Minibinder design against an IS3 family transposase

An arginine on one of the target's helices offers a long, positively charged side chain to the binder, at a site that mixes basic residues with a hydrophobic patch. The target is an IS3 family transposase from Lysinibacillus, possibly a single domain of it. All structures here are predictions, and each effect on binding is inferred from them rather than measured.

Target sequence: MNDYVRKCLLKKVGRTRKEESLTSVRLQNKYRAIQELHAKENLPVILLCDIAGLSRAAYYKWLQRTPTVRELENKAILQDIQAIYRQVEGIYGYRRMTLNINRKYNKKLNHKRIYRLMQISGL

Starting binder, 69 residues: QISKIIKKAIKELFNTFKKHMKKIMKLVLMLMNGEEDEEEVLEDLEEEVSEMLKELMKIVADAYLAINQ

Predicted structure:
Amino acid sequence: MNDYVRKCLLKKVGRTRKEESLTSVRLQNKYRAIQELHAKENLPVILLCDIAGLSRAAYYKWLQRTPTVRELENKAILQDIQAIYRQVEGIYGYRRMTLNINRKYNKKLNHKRIYRLMQISGL
Amino acid sequence: QISKIIKKAIKELFNTFKKHMKKIMKLVLMLMNGEEDEEEVLEDLEEEVSEMLKELMKIVADAYLAINQ
Repeated sequence: MNDYVRKCLLKKVGRTRKEESLTSVRLQNKYRAIQELHAKENLPVILLCDIAGLSRAAYYKWLQRTPTVRELENKAILQDIQAIYRQVEGIYGYRRMTLNINRKYNKKLNHKRIYRLMQISGL
Repeated sequence: QISKIIKKAIKELFNTFKKHMKKIMKLVLMLMNGEEDEEEVLEDLEEEVSEMLKELMKIVADAYLAINQ
């Protein structure tokens, strides 16, 4: 009896969490796009927010948010990428960099993720 | 001048959307067939959508600035 009720509640929580996660990912992608385009292409924030259908107030509030676990992980990986890139005097492409990072973290990080991080930092 | 800027932007938007949708459809098919690790394919899909959004926004922003210069 209690196990059945517990299973039903866990299914509801899991489904709700998935829906909230997808919405959050979509909003995070919009905010990140604004941030990257402003920083990299020097495009005006007011214009980018207008195009994305977001207020400038919402964007600036998002900038002051607590970083997500993924963002903190990306920051750490980027620091390691920069250190390795300097150590090998810039001869690593993203594929070889991916191998080195995966070995260090004992993970199977996607090479597209490493490529994007290198592009953001100008490598 | 304005007409030329708009025509160029529409062409770039279409080409960008087509390029990314081709890759997205391939990734969706991989999920349906169960050929690779689901989590890795979902991560690749997220990155592709994110890149498409960024490129589309840049094209619109550049066109807007060119019209208003």

That arginine is the target's Arg116, which shares the basic part of the site with Arg70 and Arg113. The hydrophobic patch includes Leu37, Leu47, Leu48 and Ile51. The binder lies across both with its second helix. Edits are always to the binder, and each trial is compared with the working design, the best so far.

Trial 1 is Glu47Asp + Met57Ile + Lys58His. Glu47 forms a salt bridge with the target's Arg116, Met57 packs against Leu37 and Leu48, and Lys58 rests on Leu37 and Glu41. The predicted effect is negative. Ile57 meets the target's Leu37 and Ile51, and His58 keeps the lysine's partners, but Asp47 hardly reaches Arg116. The binder's Glu43 also loses its bridge to Arg113, so weaker charge pairing may be the cost.

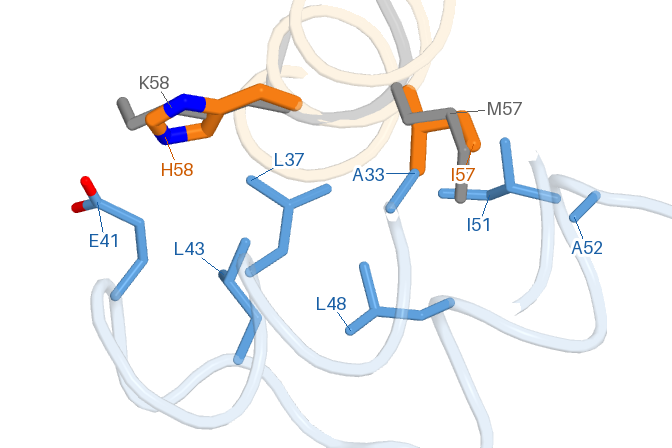
Met57Ile and Lys58His near Leu37, Glu41 and Ile51, with old side chains in gray, new ones in orange and target residues in blue. The close-ups each come from a single predicted structure, whose polar contacts are dashed; the description keeps to bonds found in a majority of the models.

Trial 2 is Lys54Leu + Lys58Arg + Tyr64Lys. Lys54 lies against the target's Glu36 and Leu37 and bridges to Glu36, Lys58 touches Leu37 and Glu41, and Tyr64 covers Leu47. The variant is far less likely to bind, by the model, and has no reliable placement. Removing a charge pair and putting a charge beside a leucine could both contribute.

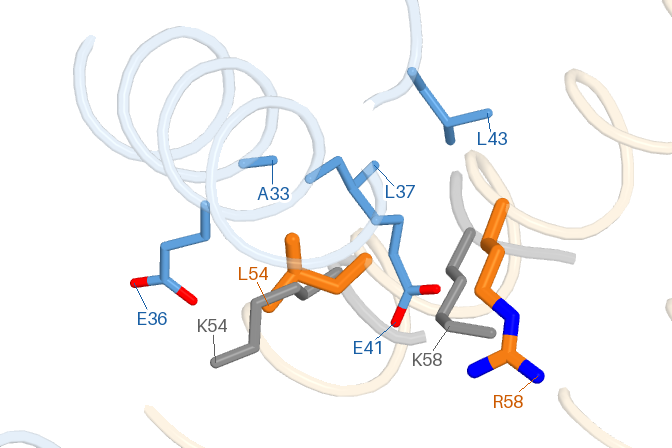
Lys54Leu and Lys58Arg with the target's Glu36, Leu37 and Glu41.

Trial 3 is Glu43Gly + Glu47Asp + Ser50Ile. Glu43 bridges to the target's Arg70 and Arg113, Glu47 pairs with Arg116, and Ser50 only grazes Asn29. The combination is predicted to be beneficial and becomes the working design. The binder shifts: Ile50 packs on the target's Asn29, Arg32 and Ala33, Asp47 bridges to both Arg70 and Arg116, and Gly43 just brushes Arg70. The branched isoleucine probably fills space that serine left empty. Asp47 barely reached Arg116 in trial 1, so its fit seems to depend on the surrounding edits.

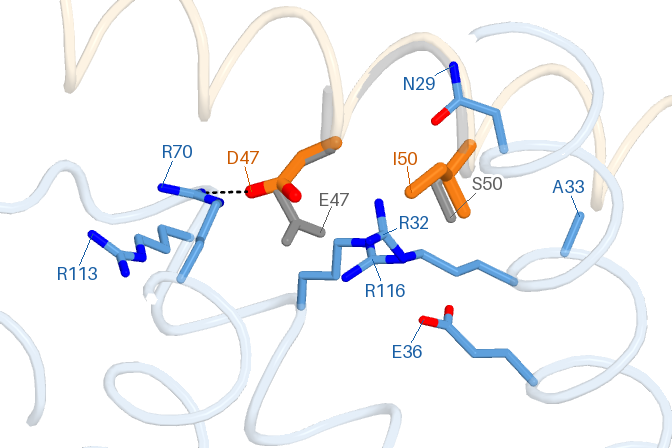
Glu47Asp and Ser50Ile among the target's Asn29, Arg32, Ala33, Arg70 and Arg116, with the old binder laid onto the new pose.

Trial 4 is Gly43Glu + Leu45Ile + Val49Tyr. Gly43 makes slight contact with the target's Arg70, Leu45 has no steady partner, and Val49 packs on Asn29. The model finds this variant less likely to bind. Glu43 regains a salt bridge to Arg70, Tyr49 stays on Asn29, and Ile45 remains out of contact. These contacts do not explain the decline.

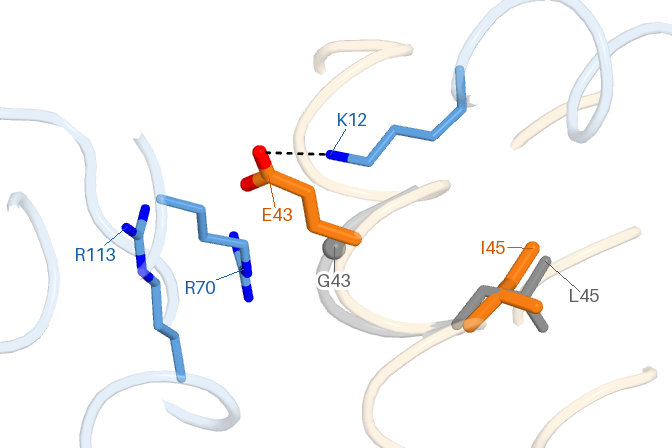
Gly43Glu and Leu45Ile with the target's Lys12, Arg70 and Arg113, the old binder overlaid on the new pose.

Trial 5 is Gly43Tyr + Lys54Leu + Lys58Arg. Gly43 skims the target's Arg70, and Lys58 rests on Leu37 and Glu41. Lys54 packs on Ala33 and bridges to Glu36, though it also sits near the like charge of Arg116. The predicted effect is strongly negative. Tyr43 lies on Arg70 and Arg58 gains a bridge to Glu41, but Leu54 cannot pair with Glu36. The binder moves and its Ile50 leaves Arg32 and Ala33, losses that may outweigh the new contacts.

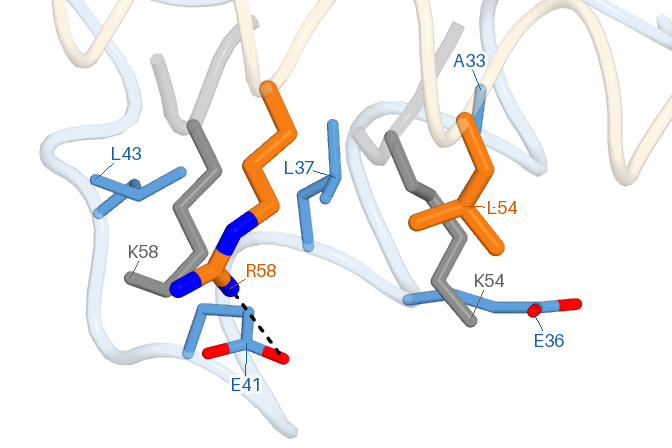
Lys54Leu and Lys58Arg beside the target's Ala33, Glu36, Leu37 and Glu41.

Trial 6 is Glu46Gln + Val49Glu + Lys54Leu. In the working design, Glu46 bridges to the target's Arg32, Val49 touches Asn29, and Lys54 bridges to Glu36. The set is predicted to be highly deleterious, and the model cannot place the binder with confidence. Both salt bridges lose their charged binder partner. Leu54 again accompanies a large drop, which suggests that the lysine matters, although it is never changed alone.

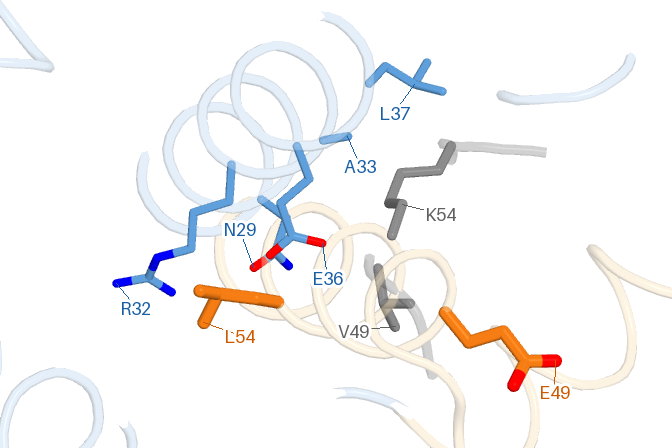
Lys54Leu and Val49Glu near the target's Asn29 and Glu36, with the variant laid onto the earlier pose.

Trial 7 is Asp44Glu + Glu46Asp + Ala61Lys. Asp44 hydrogen-bonds to the target's Asn110, Glu46 pairs with Arg32, and Ala61 sits against Leu43 and Leu47. Binding is much less likely, by the model, and no dependable pose emerges. A long, charged lysine probably fits poorly against those leucines, though changing the reach of the two acids could also hurt.

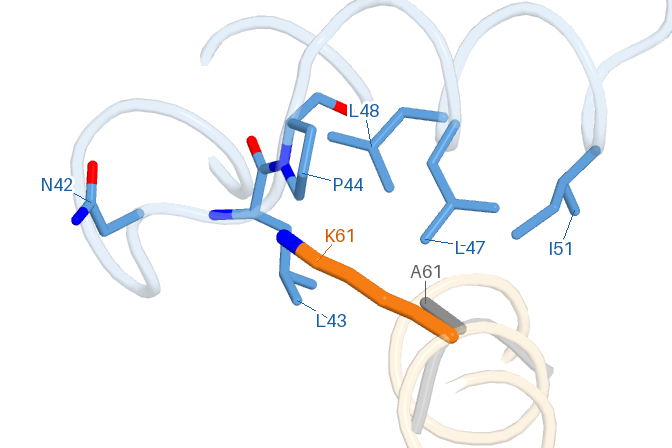
Ala61Lys by the target's Leu43 and Leu47, with the variant superposed on the earlier pose.

Trial 8 is Leu29Glu + Met57Ile + Lys58His. The binder's Leu29, on its first helix, has no steady target contact. Met57 packs on the target's Ile34, Leu48 and Ile51, and Lys58 on Leu37 and Glu41. The predicted effect is positive, and all three edits enter the working design. Ile57 now touches Leu37 and Ile51, His58 keeps the lysine's partners, and Glu29 stays clear of the target, while the binder's Ala61 loses its leucine contacts. The more rigid isoleucine may suit this patch. However, the same edits at 57 and 58 were part of an unfavorable set in trial 1, so either the shifted pose or Glu29 may matter.

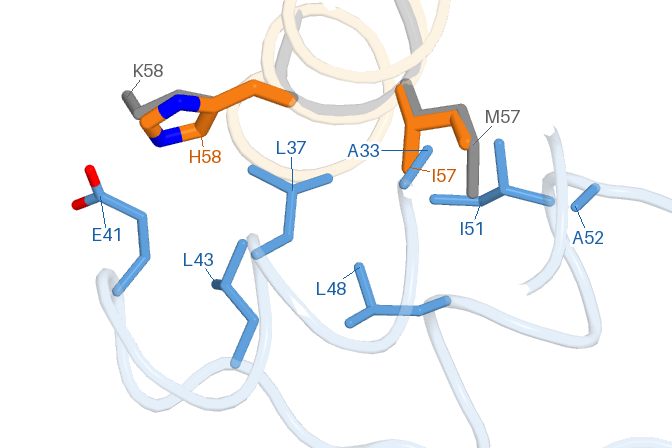
Met57Ile and Lys58His against the target's Leu37, Glu41 and Ile51, the old binder overlaid on the new pose.

Trial 9 is Val49Ile + Glu51Val + Ile57Met. Val49 touches the target's Asn29, the binder's Glu51 bridges to Arg116 despite lying near Glu36, and Ile57 packs on Leu37 and Ile51. The outcome is predicted to be strongly deleterious. Ile49 keeps Asn29 and Met57 adds Leu48, but Val51 scarcely touches Arg116. The pose shifts and the binder's Ile50 slips off Ala33. The lost salt bridge is a plausible cause.

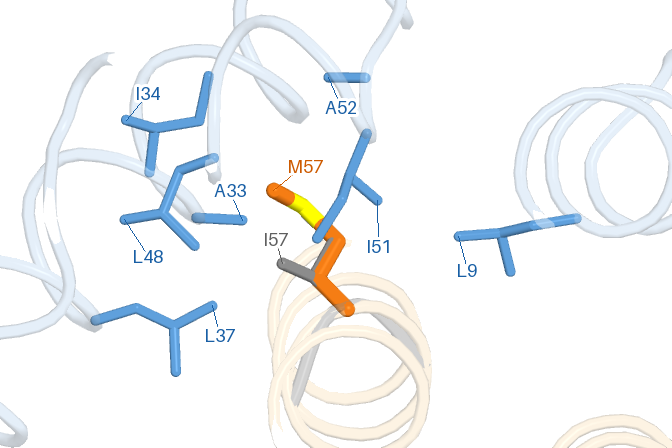
Ile57Met among the target's Leu37, Leu48 and Ile51, with the old binder laid onto the new pose.

Trial 10 is Gly43Glu + Ile50Ser + Ile57Met, all returns to starting residues. The backbone of Gly43 now hydrogen-bonds to the target's Arg70, Ile50 covers Asn29, Arg32 and Ala33, and Ile57 meets Leu37 and Ile51. The model rates this variant far less likely to bind. Glu43 bridges to Arg70 and Met57 spreads further over the patch, but Ser50 barely reaches Asn29 and the binder shifts. Losing the packing at position 50 may well be part of the reason.

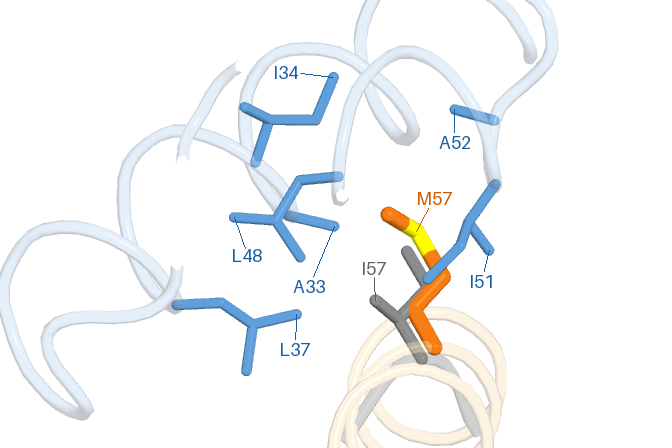
Ile57Met with the target's Ala33, Leu37, Leu48 and Ile51.

Trial 11 is Gly43Asp + Asp47Gln + His58Trp. Gly43 holds the target's Arg70 through its backbone, Asp47 bridges to Arg70 and Arg116, and His58 lies on Leu37 and Glu41. The predicted effect is large and negative. Asp43 pairs with Arg70 and Trp58 keeps the histidine's partners. Neutral Gln47 only packs on Arg116, and the binder's Glu51 loses that arginine too. Leaving Arg116 without either acid is probably costly.

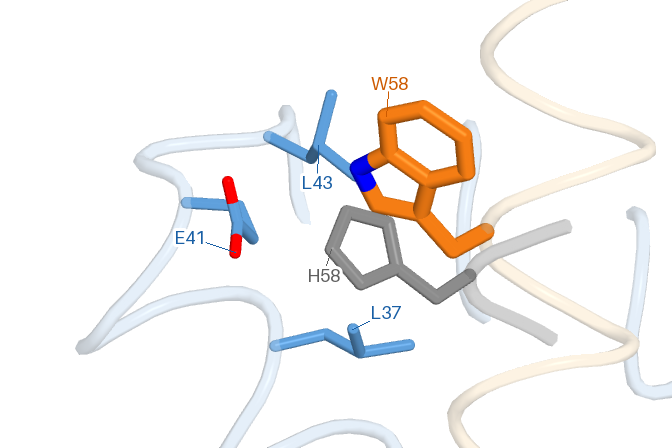
His58Trp next to the target's Leu37, Glu41 and Leu43.

Trial 12 is Glu38Asp + Glu51Ile + Leu53Phe. Glu38 has no regular partner, Glu51 bridges to the target's Arg116, and Leu53 packs on Asn29 and Lys30. Together the edits are predicted to be deleterious. Phe53 keeps the same neighbors, and the binder's Asp38 and Glu40 gain bridges to the target's Lys12 and Arg113, respectively. The new isoleucine at 51 touches Arg116 but cannot balance its charge, and the bridges elsewhere apparently do not compensate.

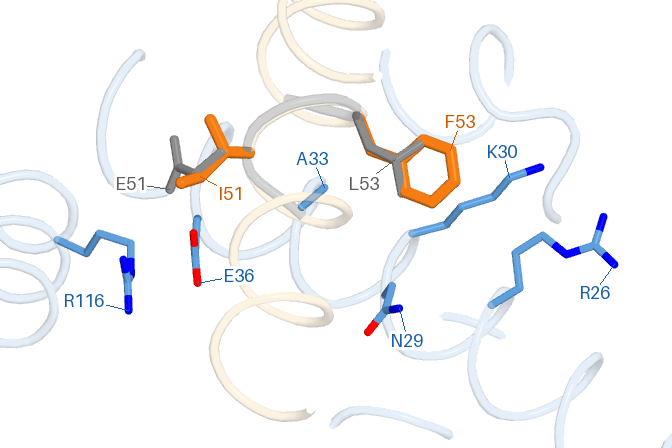
Leu53Phe and Glu51Ile with the target's Asn29, Lys30, Glu36 and Arg116.

Trial 13 is Leu31Ala + Glu40Ser + Glu51Lys. Leu31 has no steady target contact, Glu40 grazes the target's loop of Lys108, Leu109 and Asn110, and Glu51 pairs with Arg116. By the model, binding becomes much less likely, with no trustworthy pose. A lysine at 51 would face the positive charge of Arg116, so repulsion is a reasonable suspect. Trimming Leu31 might also loosen the binder's fold.

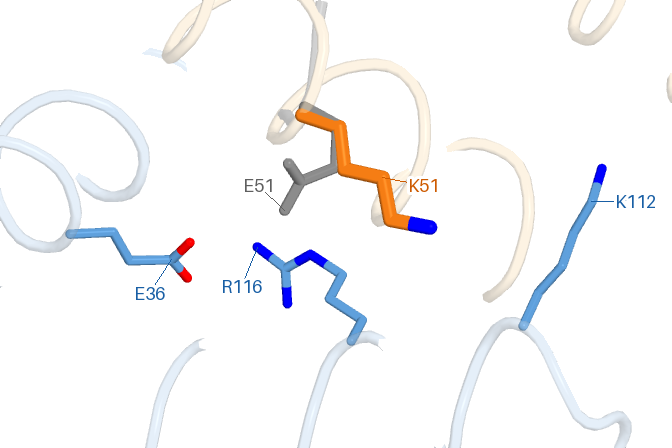
Glu51Lys near the target's Glu36, Lys112 and Arg116, with the variant laid onto the earlier pose.

Trial 14 is Phe17Leu + Met32Gln + Gly43Glu. Phe17 and Met32, both on the binder's first helix, make no lasting target contact, while Gly43 hydrogen-bonds to the target's Arg70. The predicted effect is sharply negative. Leu17 and Gln32 remain out of contact. Glu43 bridges to Arg70, but the binder's Asp44 loses Asn110 and its Val49 loses Asn29. A side chain at 43 may disturb how the helix seats, or the other edits may alter the binder's own packing.

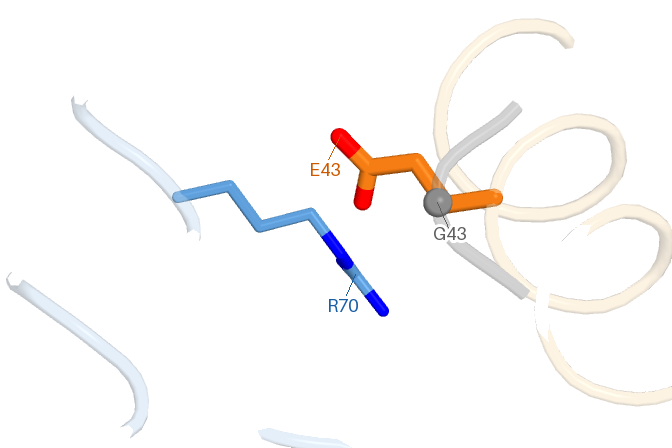
Gly43Glu beside the target's Arg70.

Trial 15 is Met25Leu + Met32His + Met52Gly. None of these binder methionines touches the target consistently. The set is predicted to be roughly neutral, and the working design stays as it is. The replacements make no steady contacts either, which probably explains the tolerance, even though glycine tends to weaken a helix.

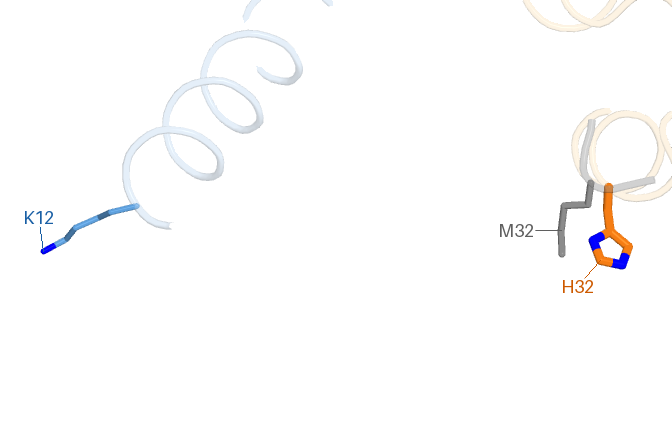
Met32His with the target's Lys12.

Trial 16 is Val28Ile + Asp47Glu + Leu53Ile. Val28 has no steady target partner, Asp47 bridges to the target's Arg70 and Arg116, and Leu53 lies on Asn29 and Lys30. The variant is far less likely to bind, according to the model. Yet Glu47 keeps both bridges and adds Arg32, Ile53 adds Ala33, and Ile28 stays out of contact. The contacts do not account for this result.

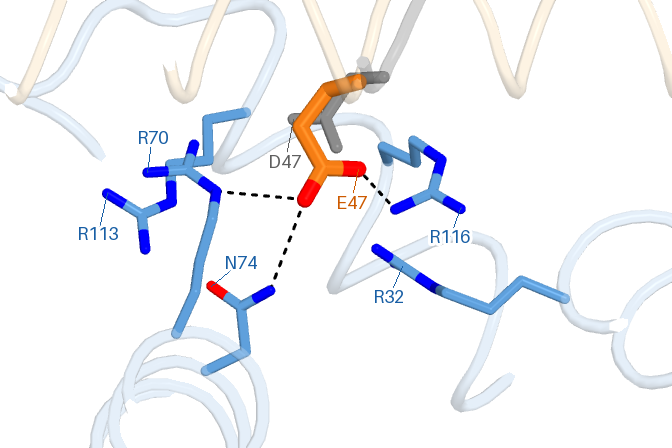
Asp47Glu among the target's Arg32, Arg70, Arg113 and Arg116.

Trial 17 is Met32Tyr + Glu38Phe + Glu46Arg. Met32 and Glu38 lack steady partners, and Glu46 now only brushes the target's Asn29 and Arg70. The edits are predicted to be severely deleterious, leaving the binder's position uncertain. Arg46 would bring a positive charge near the target's Arg32 and Arg70, and Phe38 removes another acid, so the charge match probably suffers.

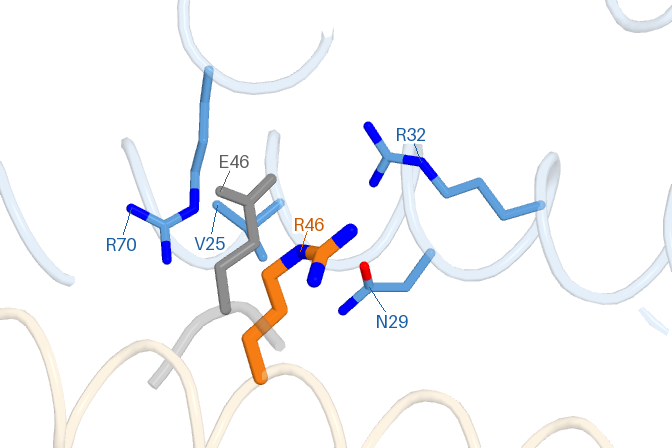
Glu46Arg near the target's Asn29, Arg32 and Arg70, with the variant superposed on the earlier pose.

The best design overall comes from trial 8 and carries Leu29Glu + Glu43Gly + Glu47Asp + Ser50Ile + Met57Ile + Lys58His. By the model, it is far more likely to bind than the start, and its interface is predicted with confidence.

Final sequence: QISKIIKKAIKELFNTFKKHMKKIMKLVEMLMNGEEDEEEVLGDLEDEVIEMLKELIHIVADAYLAINQ

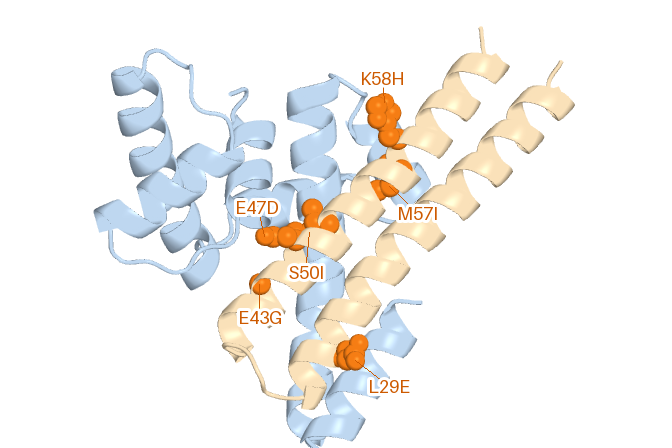
The whole final complex, with the target in pale blue, the binder in pale orange and side chains that differ from the start as orange spheres.

The predictions favor a helix that is acidic where it meets the target's arginines and hydrophobic further along, though every trial combines edits and no single residue's contribution is isolated. At the basic end, they favor binder Asp47 between Arg70 and Arg116, Glu51 as another partner for Arg116, and Asp44 hydrogen-bonding to Asn110. Glycine is preferred at 43, where the backbone meets Arg70.

In the middle, the favored binder has Ile50 against the target's Asn29, Arg32 and Ala33, flanked by Val49 and Leu53, with Lys54 pairing with Glu36. Beyond that, binder Ile57 and Val60 cover the target's Ile51, Ile57 and His58 meet Leu37, and Tyr64 and Leu65 rest on Leu47.

The predictions argue against removing the charge at binder positions 47, 51 or 54, and against shrinking Ile50 to serine. They also disfavor positive residues at 46 or 51, near the target's arginines, and lysine at 61 or 64, beside its leucines. An added salt bridge is not enough to expect tighter binding: every variant that puts an acid back at 43 pairs with Arg70 and still fares worse in the model.